The target was a Bacteroidales protein annotated as containing a threonyl/alanyl tRNA synthetase SAD domain, and the sequence used may be just one domain of it. Its binding site combined helical surface with neighboring loops, offering both nonpolar and charged side chains to an antibody Fv.

Target sequence: MGEKDYDPVMHTAEHLVNGTIARMLGCGRAFSTHIEKKKSKCDFRFPRNLTPEELERVEQTVNSQIAAKLGVRDELLSPDEAGARYSLERLPEGAESVRIVHIGDYDACPCIGSHVTNTAEIPPVSIISSDCTDGVLRVRFKFRKN

Starting antibody: VH: QVQLVQSGAEVKKPGSSVKVSCKASGGFDPGFSISWVRQAPGQGLEWMGWINVFVGITNYAQKFQGRVIITADESSNTAYMELNSLKSEDTAVYYCAKLPSLAFPFGPSRNEDDSVIWGQGTMVTVSS VL: DIVLTQTPLSLPVSLGDQASISCRSSQSLLESNGNSYLHWYLQKPGQSPKLLIYKARYGASGVPDRFSGSGSGTDFTLKISRVEAEDLGVYFCSQEGLPGRTTFGAGTKLELK

Structure prediction before any mutation:
């Protein structure tokens, strides 16, 4: 019933949350993500949990990029070009191109899924919680309502 | 394009503290981070610690834990390094720098070499 | 902390010589993406360090072709094919671990015989 609308909107929100945390913590992007209709989570390699103040800063930063109404575009690169420019964990077997999704000049990520065309289409995000076990920081988020 | 401009040289007595500033010339970026690196005369480079200027998260080298405090004022794009309980062996040039980071393996091309910036250095002399 | 061991610590040369500097890491610097996050700097007297090579093998902007980097994991090499006077100074390798933690090698002084 809202599966199409949920996928591109939450998927693009995940790129913002993921990229923002990577920028702010100085860690790499999430090595595991779980995108669901109502809430999502990202797992990062990081040695500690975040404080409430740190989580609030992540949330504020993500929402500032949403409010900036950034254009979302993609480009196709050859595997050689993509590998030279980006740190890719894994390329699809036999792929002739790699799709890079850009959110303004703020974030760029290899991705094959659907996305919105502008961050204005994304509701504000709420960072729900985080925990850290054995060097894995898990951050959970959903759309802010009311 | 972005430059890191540090405060001037200082002469300090043992037991005192020094606070060196490092101002970035440019707009802020949530990924903007500063390392502090020192170099004693005739010696190598020694990493002291790091801060993300925007969120205030820090990480310190074990040798300096408890003596160094790294802070930032995001509104002025200025980072600070304070070293307490100075000894003569703390005489060094202190650099602030934006160094290569794992955090940005993705992003606009050329970020790694264009994002490496060293301040001019601040000589701190500790003598009686 | 990851320890970087540079050899030699002093490298006397004549102009036009080939020079080779080694950096060995106490732990692998190879990431799952295939990159080794090992970098090379040159520091000339009275100056801040300048980046020469990043991620083991990529030349920084404006760095001459005579500089090349190689290696992966724990063993890395910086080569200068023909030393020029402007190449004299101290060479440092560096690495970044998690997050923001950087270490440096002790340096290799490239100097005239």
């Amino acid at each position: 019933m809202g599966e199409k609308d949920y996928d591109p909107v939450m998927h693009t929100a995940e790129h913002l949350v993921n990229g923002t945390i990577a920028r702010m913590l100085g860690c790499g992007r999430a090595f595991s993500t779980h995108i669901e209709k109502k809430k999502s989570k990202c797992d990062f390699r990081f040695p500690r949990n975040l404080t409430p103040e740190e989580l609030e800063r992540v949330e504020q930063t993500v929402n500032s990029q949403i409010a900036a109404k950034l254009g979302v575009r993609d480009e196709l690169l050859s595997p050689d070009e993509a590998g030279a420019r980006y740190s890719l964990e894994r390329l699809p077997e036999g792929a002739e191109s790699v799709r890079i999704v850009h959110i303004g000049d703020y974030d760029a990520c290899p991705c094959i899924g659907s996305h919105v065309t502008n961050t204005a289409e994304i509701p504000p995000v709420s960072i729900i919680s985080s925990d850290c076990t054995d060097g894995v920081l898990r951050v959970r988020f959903k759309f802010r309502k009311n | 394009q972005v430059q890191l401009v540090q405060s001037g040289a200082e002469v300090k007595k043992p037991g005192s503290s020094v606070k060196v500033s490092c101002k970035a010339s440019g707009g802020f970026d949530p990924g903007f981070s500063i390392s502090w690196v020192r170099q004693a005369p005739g010696q190598g480079l020694e990493w002291m610690g790091w801060i993300n200027v925007f969120v205030g998260i820090t990480n310190y080298a074990q040798k300096f834990q408890g003596r160094v405090i790294i802070t930032a004022d995001e509104s002025s794009n200025t980072a600070y390094m304070e070293l307490n309980s100075l000894k003569s062996e703390d005489t060094a040039v202190y650099y602030c720098a934006k160094l290569p980071s794992l955090a940005f393996p993705f992003g606009p091309s050329r970020n790694e070499d264009d994002s490496v910036i060293w301040g001019q250095g601040t000589m701190v002399t500790v003598s009686s | 902390d990851i320890v970087l061991t540079q050899t030699p610590l002093s490298l006397p040369v004549s102009l036009g010589d080939q020079a080779s500097i080694s950096c060995r890491s106490s732990q692998s610097l190879l990431e799952s993406n295939g990159n080794s996050y090992l970098h090379w700097y040159l520091q000339k007297p009275g100056q801040s360090p300048k980046l020469l090579i990043y991620k083991a093998r990529y030349g920084a902007s404006g760095v001459p072709d005579r500089f090349s980097g190689s290696g992966s994991g724990t063993d890395f090499t910086l080569k200068i094919s023909r030393v020029e006077a402007e190449d004299l100074g101290v060479y440092f390798c560096s690495q970044e671990g998690l997050p923001g933690r950087t270490t440096f090698g002790a340096g290799t002084k490239l100097e005239l015989k």

All structures and outcomes here were computed, and none was tested experimentally. HC and LC mark the antibody's heavy and light chains, each numbered sequentially; all other residues are the target's.

At the start, the HC lay against Arg23, Met24, Leu25, Glu54, Arg57, Thr61 and Tyr86, while the LC met Gly26, Cys27, Phe46 and Ser87. Each mutant was built on the best design so far and compared with it.

The first mutant, HC Leu102→Ile/Phe106→Gly, altered a leucine that grazed Cys27 and Gly28 and a ring that rested on Tyr86. It was disfavored by the calculation, which could not place it reliably. Removing the ring may have cost nonpolar contact and loosened CDR-H3, though the two mutations could not be separated.

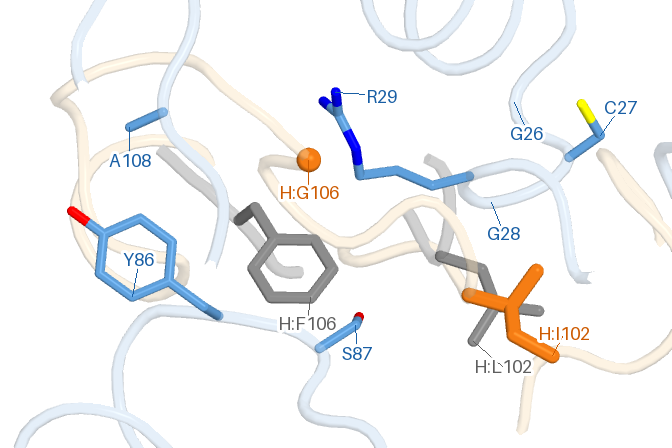
HC Leu102→Ile/Phe106→Gly near Cys27, Gly28 and Tyr86, with old side chains in gray, new ones in orange and target residues in blue. These views use one predicted model apiece and draw its polar contacts as dashes; the text goes by what most predictions agree on, which may be fewer bonds.

In HC Pro30→Ile/Val55→Leu, the proline had lain against Met24 and Thr61, and the valine against Arg57. The modelled interaction got stronger, and this became the best design so far. Ile30 of the HC kept both contacts and added Arg23, while HC Leu55 met Met24. Larger aliphatic groups probably covered the methionine better, outweighing losses that included HC Asp29's salt bridge to Arg23.

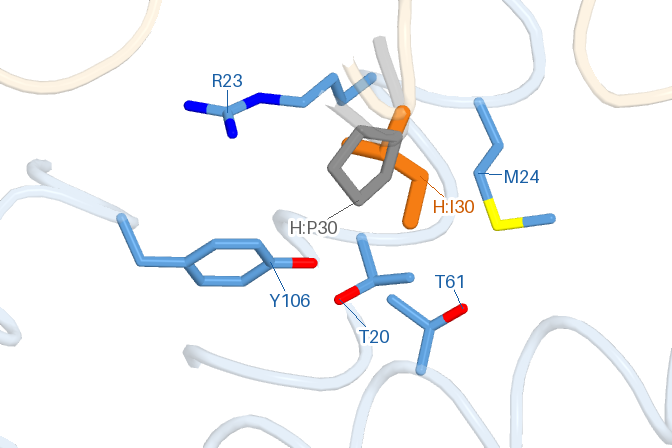
HC Pro30→Ile beside Arg23, Met24 and Thr61.

HC Ile30→Gly/Pro105→Lys replaced that isoleucine, along with a proline resting on Arg85. The pair was predicted to be severely damaging, and no dependable pose emerged. Glycine presumably left Met24 less covered, while lysine may have brought a positive charge too close to Arg85.

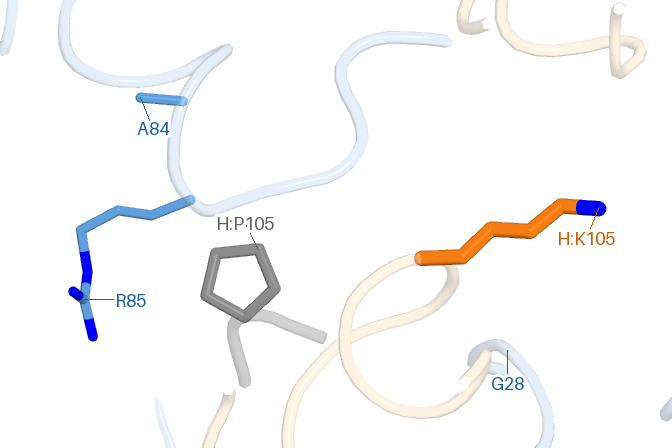
HC Pro105→Lys, laid onto the earlier design's pose, near Ala84 and Arg85.

Next came HC Pro108→Arg/LC Tyr58→Asn. The proline had contacted Asp105; the tyrosine had covered Gly83 and Ala84 and hydrogen-bonded to the Gly83 backbone. The modelled interaction became much weaker. The arginine only brushed its surroundings, including Asp105 and Asp107, the asparagine made no lasting contact, and LC Tyr54 lost its hydrogen bond to Ala84. Asparagine was probably too short to replace a ring lying over these small residues.

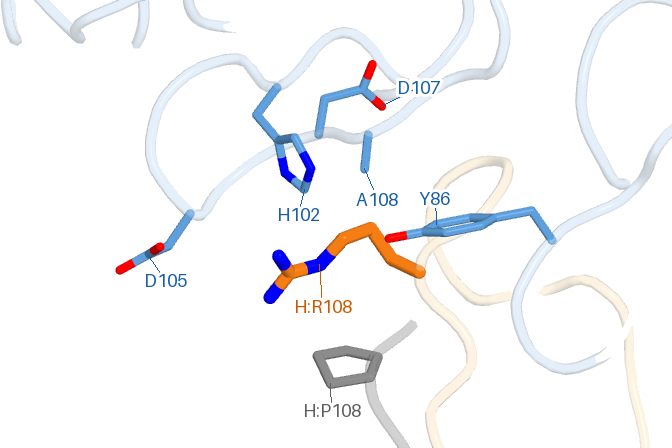
HC Pro108→Arg near Asp105 and Asp107, with the old binder laid onto the new pose.

HC Leu102→Ala/Asp114→Ser changed a leucine now packed against Cys27 and an aspartate in a salt bridge with Arg85. This was predicted to destabilize the complex. Neither shorter residue held on to the target, so the loss of nonpolar contact, charge pairing or both was the likely cause.

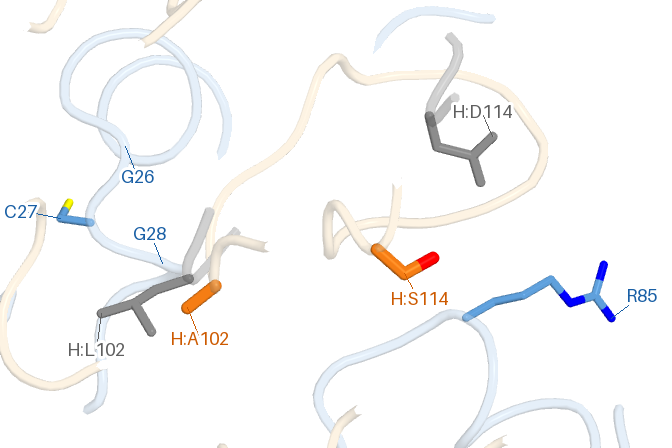
HC Leu102→Ala/Asp114→Ser with Cys27 and Arg85.

In HC Gly107→Pro/Glu112→Tyr, the glycine had only skimmed the surface around Tyr86, and the glutamate had no persistent partner. The calculation favored this mutant, making it the best design so far. The proline settled against Tyr86 and the new tyrosine against Tyr106. Both rings offered packing surface to target aromatics, and proline may also have stiffened CDR-H3.

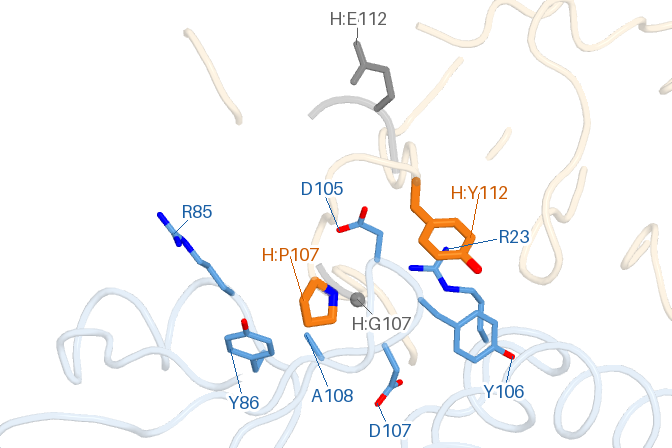
HC Gly107→Pro/Glu112→Tyr with Tyr86 and Tyr106.

HC Arg110→Glu/Asp113→Tyr involved two CDR-H3 residues without regular target contacts. It was strongly disfavored by the calculation and had no trustworthy pose. The contacts did not explain this, although altered charges could have changed the loop's shape.

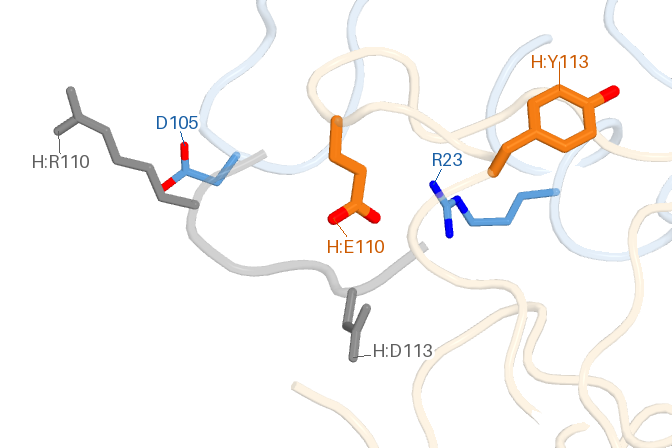
HC Arg110→Glu/Asp113→Tyr, laid onto the earlier design's pose, with Arg23 and Asp105.

LC Ser32→His/Asn33→Met replaced a serine lightly touching Phe31, Arg45 and Glu89 and an asparagine lying against Glu89. The modelled interaction got weaker. Histidine reached Leu88 and Glu89, and methionine reached Pro79, Leu88 and Leu91. However, HC Ile30 lost Thr61, HC Leu55 lost Arg57 and LC Pro99 lost Phe46, suggesting that added bulk at this edge compromised packing elsewhere.

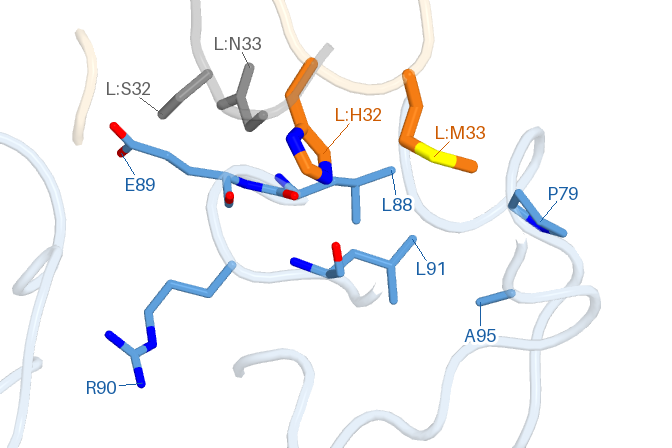
LC Ser32→His/Asn33→Met near Pro79, Leu88, Glu89 and Leu91, with the old binder laid onto the new pose.

In HC Phe54→Ala/LC Pro99→Leu, the phenylalanine had packed against Met24 and Arg57, its backbone hydrogen-bonding to the latter, and the proline had touched Cys27 and Phe46. The combination was predicted to be advantageous and became the best design so far. Alanine retained Met24 and the hydrogen bond, which needed no ring, while leucine added Pro47 to the proline's contacts. Fuller coverage of that nonpolar patch may have helped, despite the loss of HC Glu74's salt bridge to Arg57.

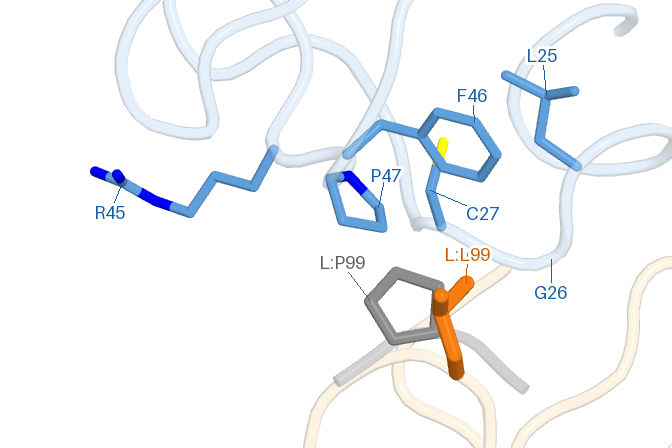
LC Pro99→Leu beside Cys27, Phe46 and Pro47.

HC Leu55→Phe/Asp113→Tyr changed a leucine by then lying against Met24, Glu54 and Arg57, and an aspartate with no steady partner. It was predicted to destabilize the complex greatly. Phenylalanine added Leu25 and Val58 and the HC Glu74 salt bridge returned, but HC Ile30 lost Thr61 and LC Leu99 lost Pro47. The ring may have been too bulky. Alternatively, the tyrosine, which found no partner, may have been responsible, having now appeared in two strongly disfavored mutants.

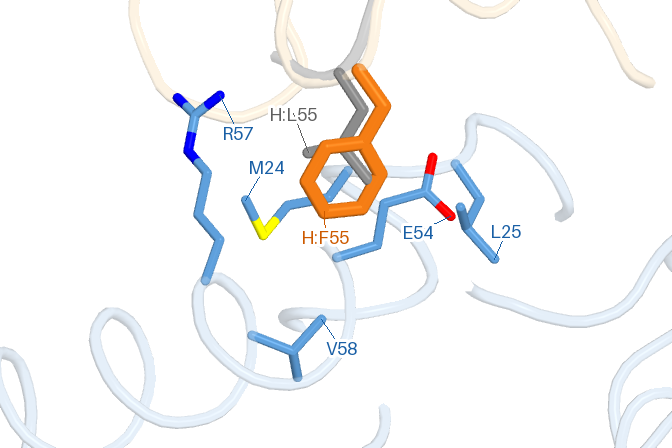
HC Leu55→Phe among Met24, Leu25, Glu54, Arg57 and Val58.

HC Arg110→Glu/LC Leu98→Phe altered an arginine that held no target residue and a leucine touching Cys27 and Arg45. The modelled interaction weakened sharply. Phenylalanine kept only Cys27 and glutamate stayed unpaired, though HC Asp29 regained its salt bridge to Arg23. A flat ring may have fitted less well than leucine, but the charge reversal, also seen earlier in a strongly disfavored mutant, was equally suspect.

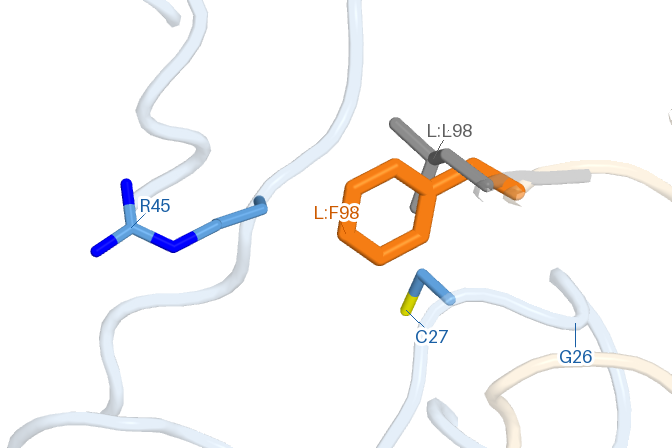
LC Leu98→Phe near Cys27 and Arg45.

In HC Asn52→His/LC Gly34→Ile, the asparagine had hydrogen-bonded to the Arg23 backbone, and the glycine had just reached Arg90. The calculation disfavored the pair. Histidine bonded to the Met24 and Leu25 backbones and packed against Leu25, while isoleucine met Pro79 and Leu88. The pose shifted, perhaps to accommodate the larger residues, costing HC Ala54 its hydrogen bond, HC Leu55 its Met24 contact and HC Ile30 its Thr61 contact.

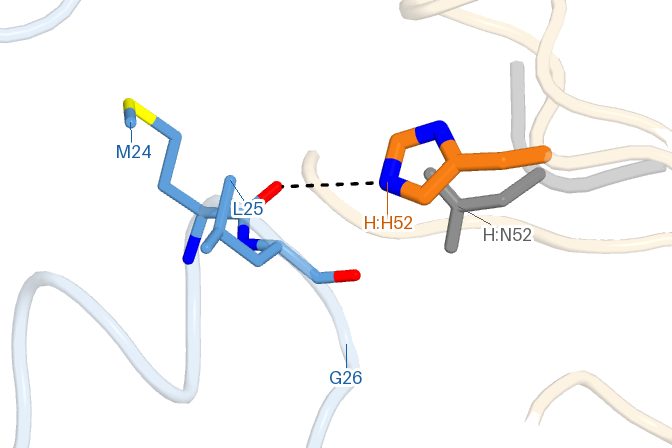
HC Asn52→His near Met24, Leu25 and Gly26, with the old binder laid onto the new pose.

HC Ile57→Val/Ala103→Gly took one carbon each from an isoleucine resting on Leu25 and Phe46 and an alanine resting on Gly26. It was predicted to be highly damaging. Both replacements made only glancing contacts, although HC Leu55 picked up Leu25. The original fit was probably close enough that small deletions left gaps, and glycine may have made the loop more flexible.

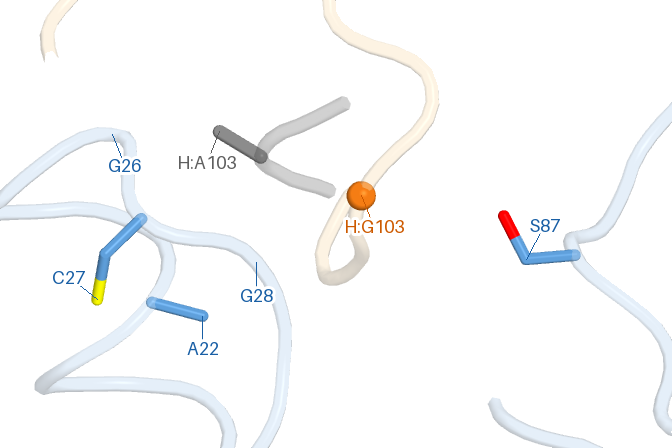
HC Ala103→Gly near Gly26, Gly28 and Ser87.

HC Asn52→Ala/LC Leu99→Ile replaced the asparagine bonded to Arg23 and the leucine covering Cys27, Phe46 and Pro47. The mutations were predicted to be tolerated, with essentially no change, and were not carried forward. Alanine merely brushed Met24. Isoleucine kept Phe46 and Pro47 and formed a backbone-to-backbone hydrogen bond with Gly26. Either the asparagine's bond mattered little or the new one compensated.

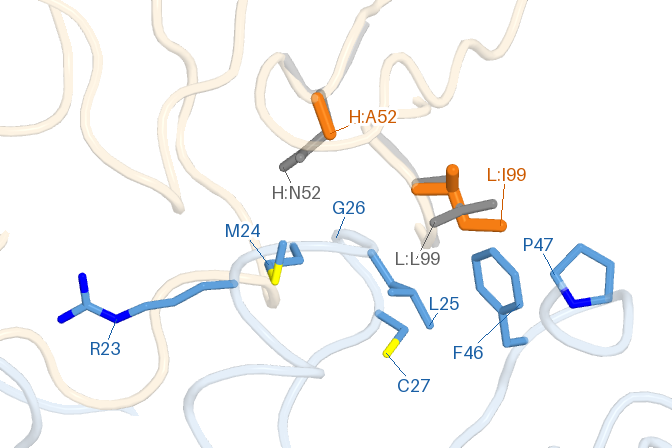
HC Asn52→Ala/LC Leu99→Ile with Arg23, Met24, Gly26, Phe46 and Pro47.

In LC Tyr58→Lys/Leu98→Tyr, the tyrosine had covered Gly83 and Ala84, and the leucine Cys27 and Arg45. The modelled interaction got far weaker. Lysine scarcely touched the target and the new tyrosine made no sustained contact. The pose moved, and despite some new HC contacts, LC Lys55 lost its hydrogen bonds to Gly83 and Tyr86, and HC Ile30 left Met24. As with the earlier replacements at these positions, poor shape matching was a plausible cause.

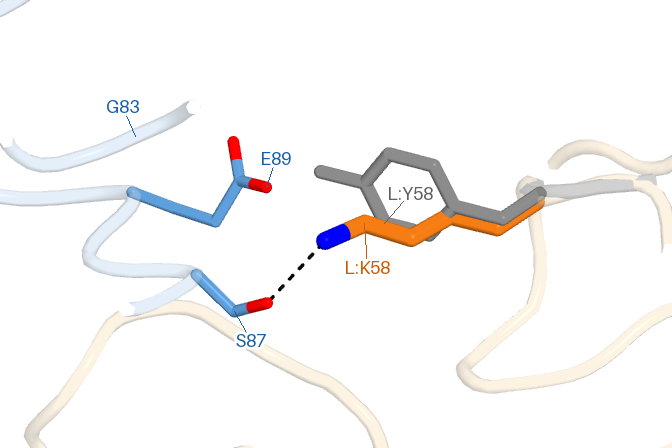
LC Tyr58→Lys near Gly83, Ser87 and Glu89, with the old binder laid onto the new pose.

The best design overall carried HC Pro30→Ile/Phe54→Ala/Val55→Leu/Gly107→Pro/Glu112→Tyr and LC Pro99→Leu. The calculation favored it greatly over the start and modelled its interface with confidence.

Final antibody: VH: QVQLVQSGAEVKKPGSSVKVSCKASGGFDIGFSISWVRQAPGQGLEWMGWINVALGITNYAQKFQGRVIITADESSNTAYMELNSLKSEDTAVYYCAKLPSLAFPFPPSRNYDDSVIWGQGTMVTVSS VL: DIVLTQTPLSLPVSLGDQASISCRSSQSLLESNGNSYLHWYLQKPGQSPKLLIYKARYGASGVPDRFSGSGSGTDFTLKISRVEAEDLGVYFCSQEGLLGRTTFGAGTKLELK

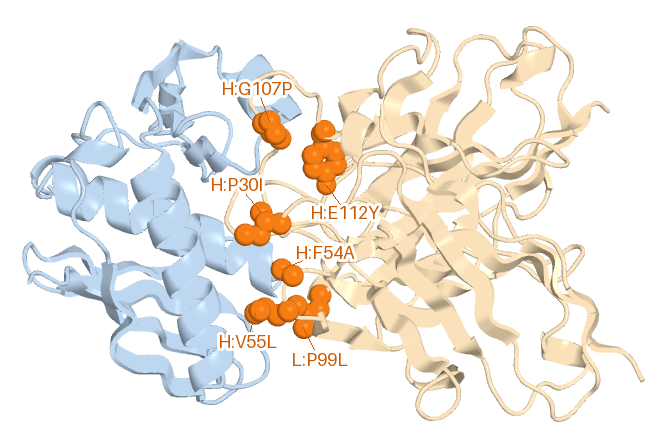
The whole final complex, with the target in pale blue, the antibody in pale orange and side chains differing from the start as orange spheres.

Because mutations came in pairs, the preferences at single positions remained inferences. The predictions favored close aliphatic coverage from Arg23 to Cys27 and on nearby Phe46 and Pro47. HC Ile30, Ala54 and Leu55 surrounded Met24, HC Ile57 covered Leu25 and Phe46, and HC Ala103 fitted against Gly26, with HC Phe104 on Arg23 and Asp107. Leucine suited LC 98, and either leucine or isoleucine suited LC 99.

On the other flank, the predictions favored the ring of LC Tyr58 over Gly83 and Ala84, alongside hydrogen bonds from LC Tyr37 to Ser87 and from LC Tyr54 and Lys55 to the target backbone. Proline and tyrosine at HC 107 and 112 were favored together, although their initial contacts did not persist in the final model.

The predictions argued against shrinking well-fitted nonpolar residues, placing aromatics at HC 55 or LC 98, adding bulk at LC 32 to 34, and replacing HC Arg110 or Asp113, even though those two held no steady contact. Salt bridges to Arg23 and Arg57 appeared expendable, and new contacts were generally favored only when the existing nonpolar fit was preserved.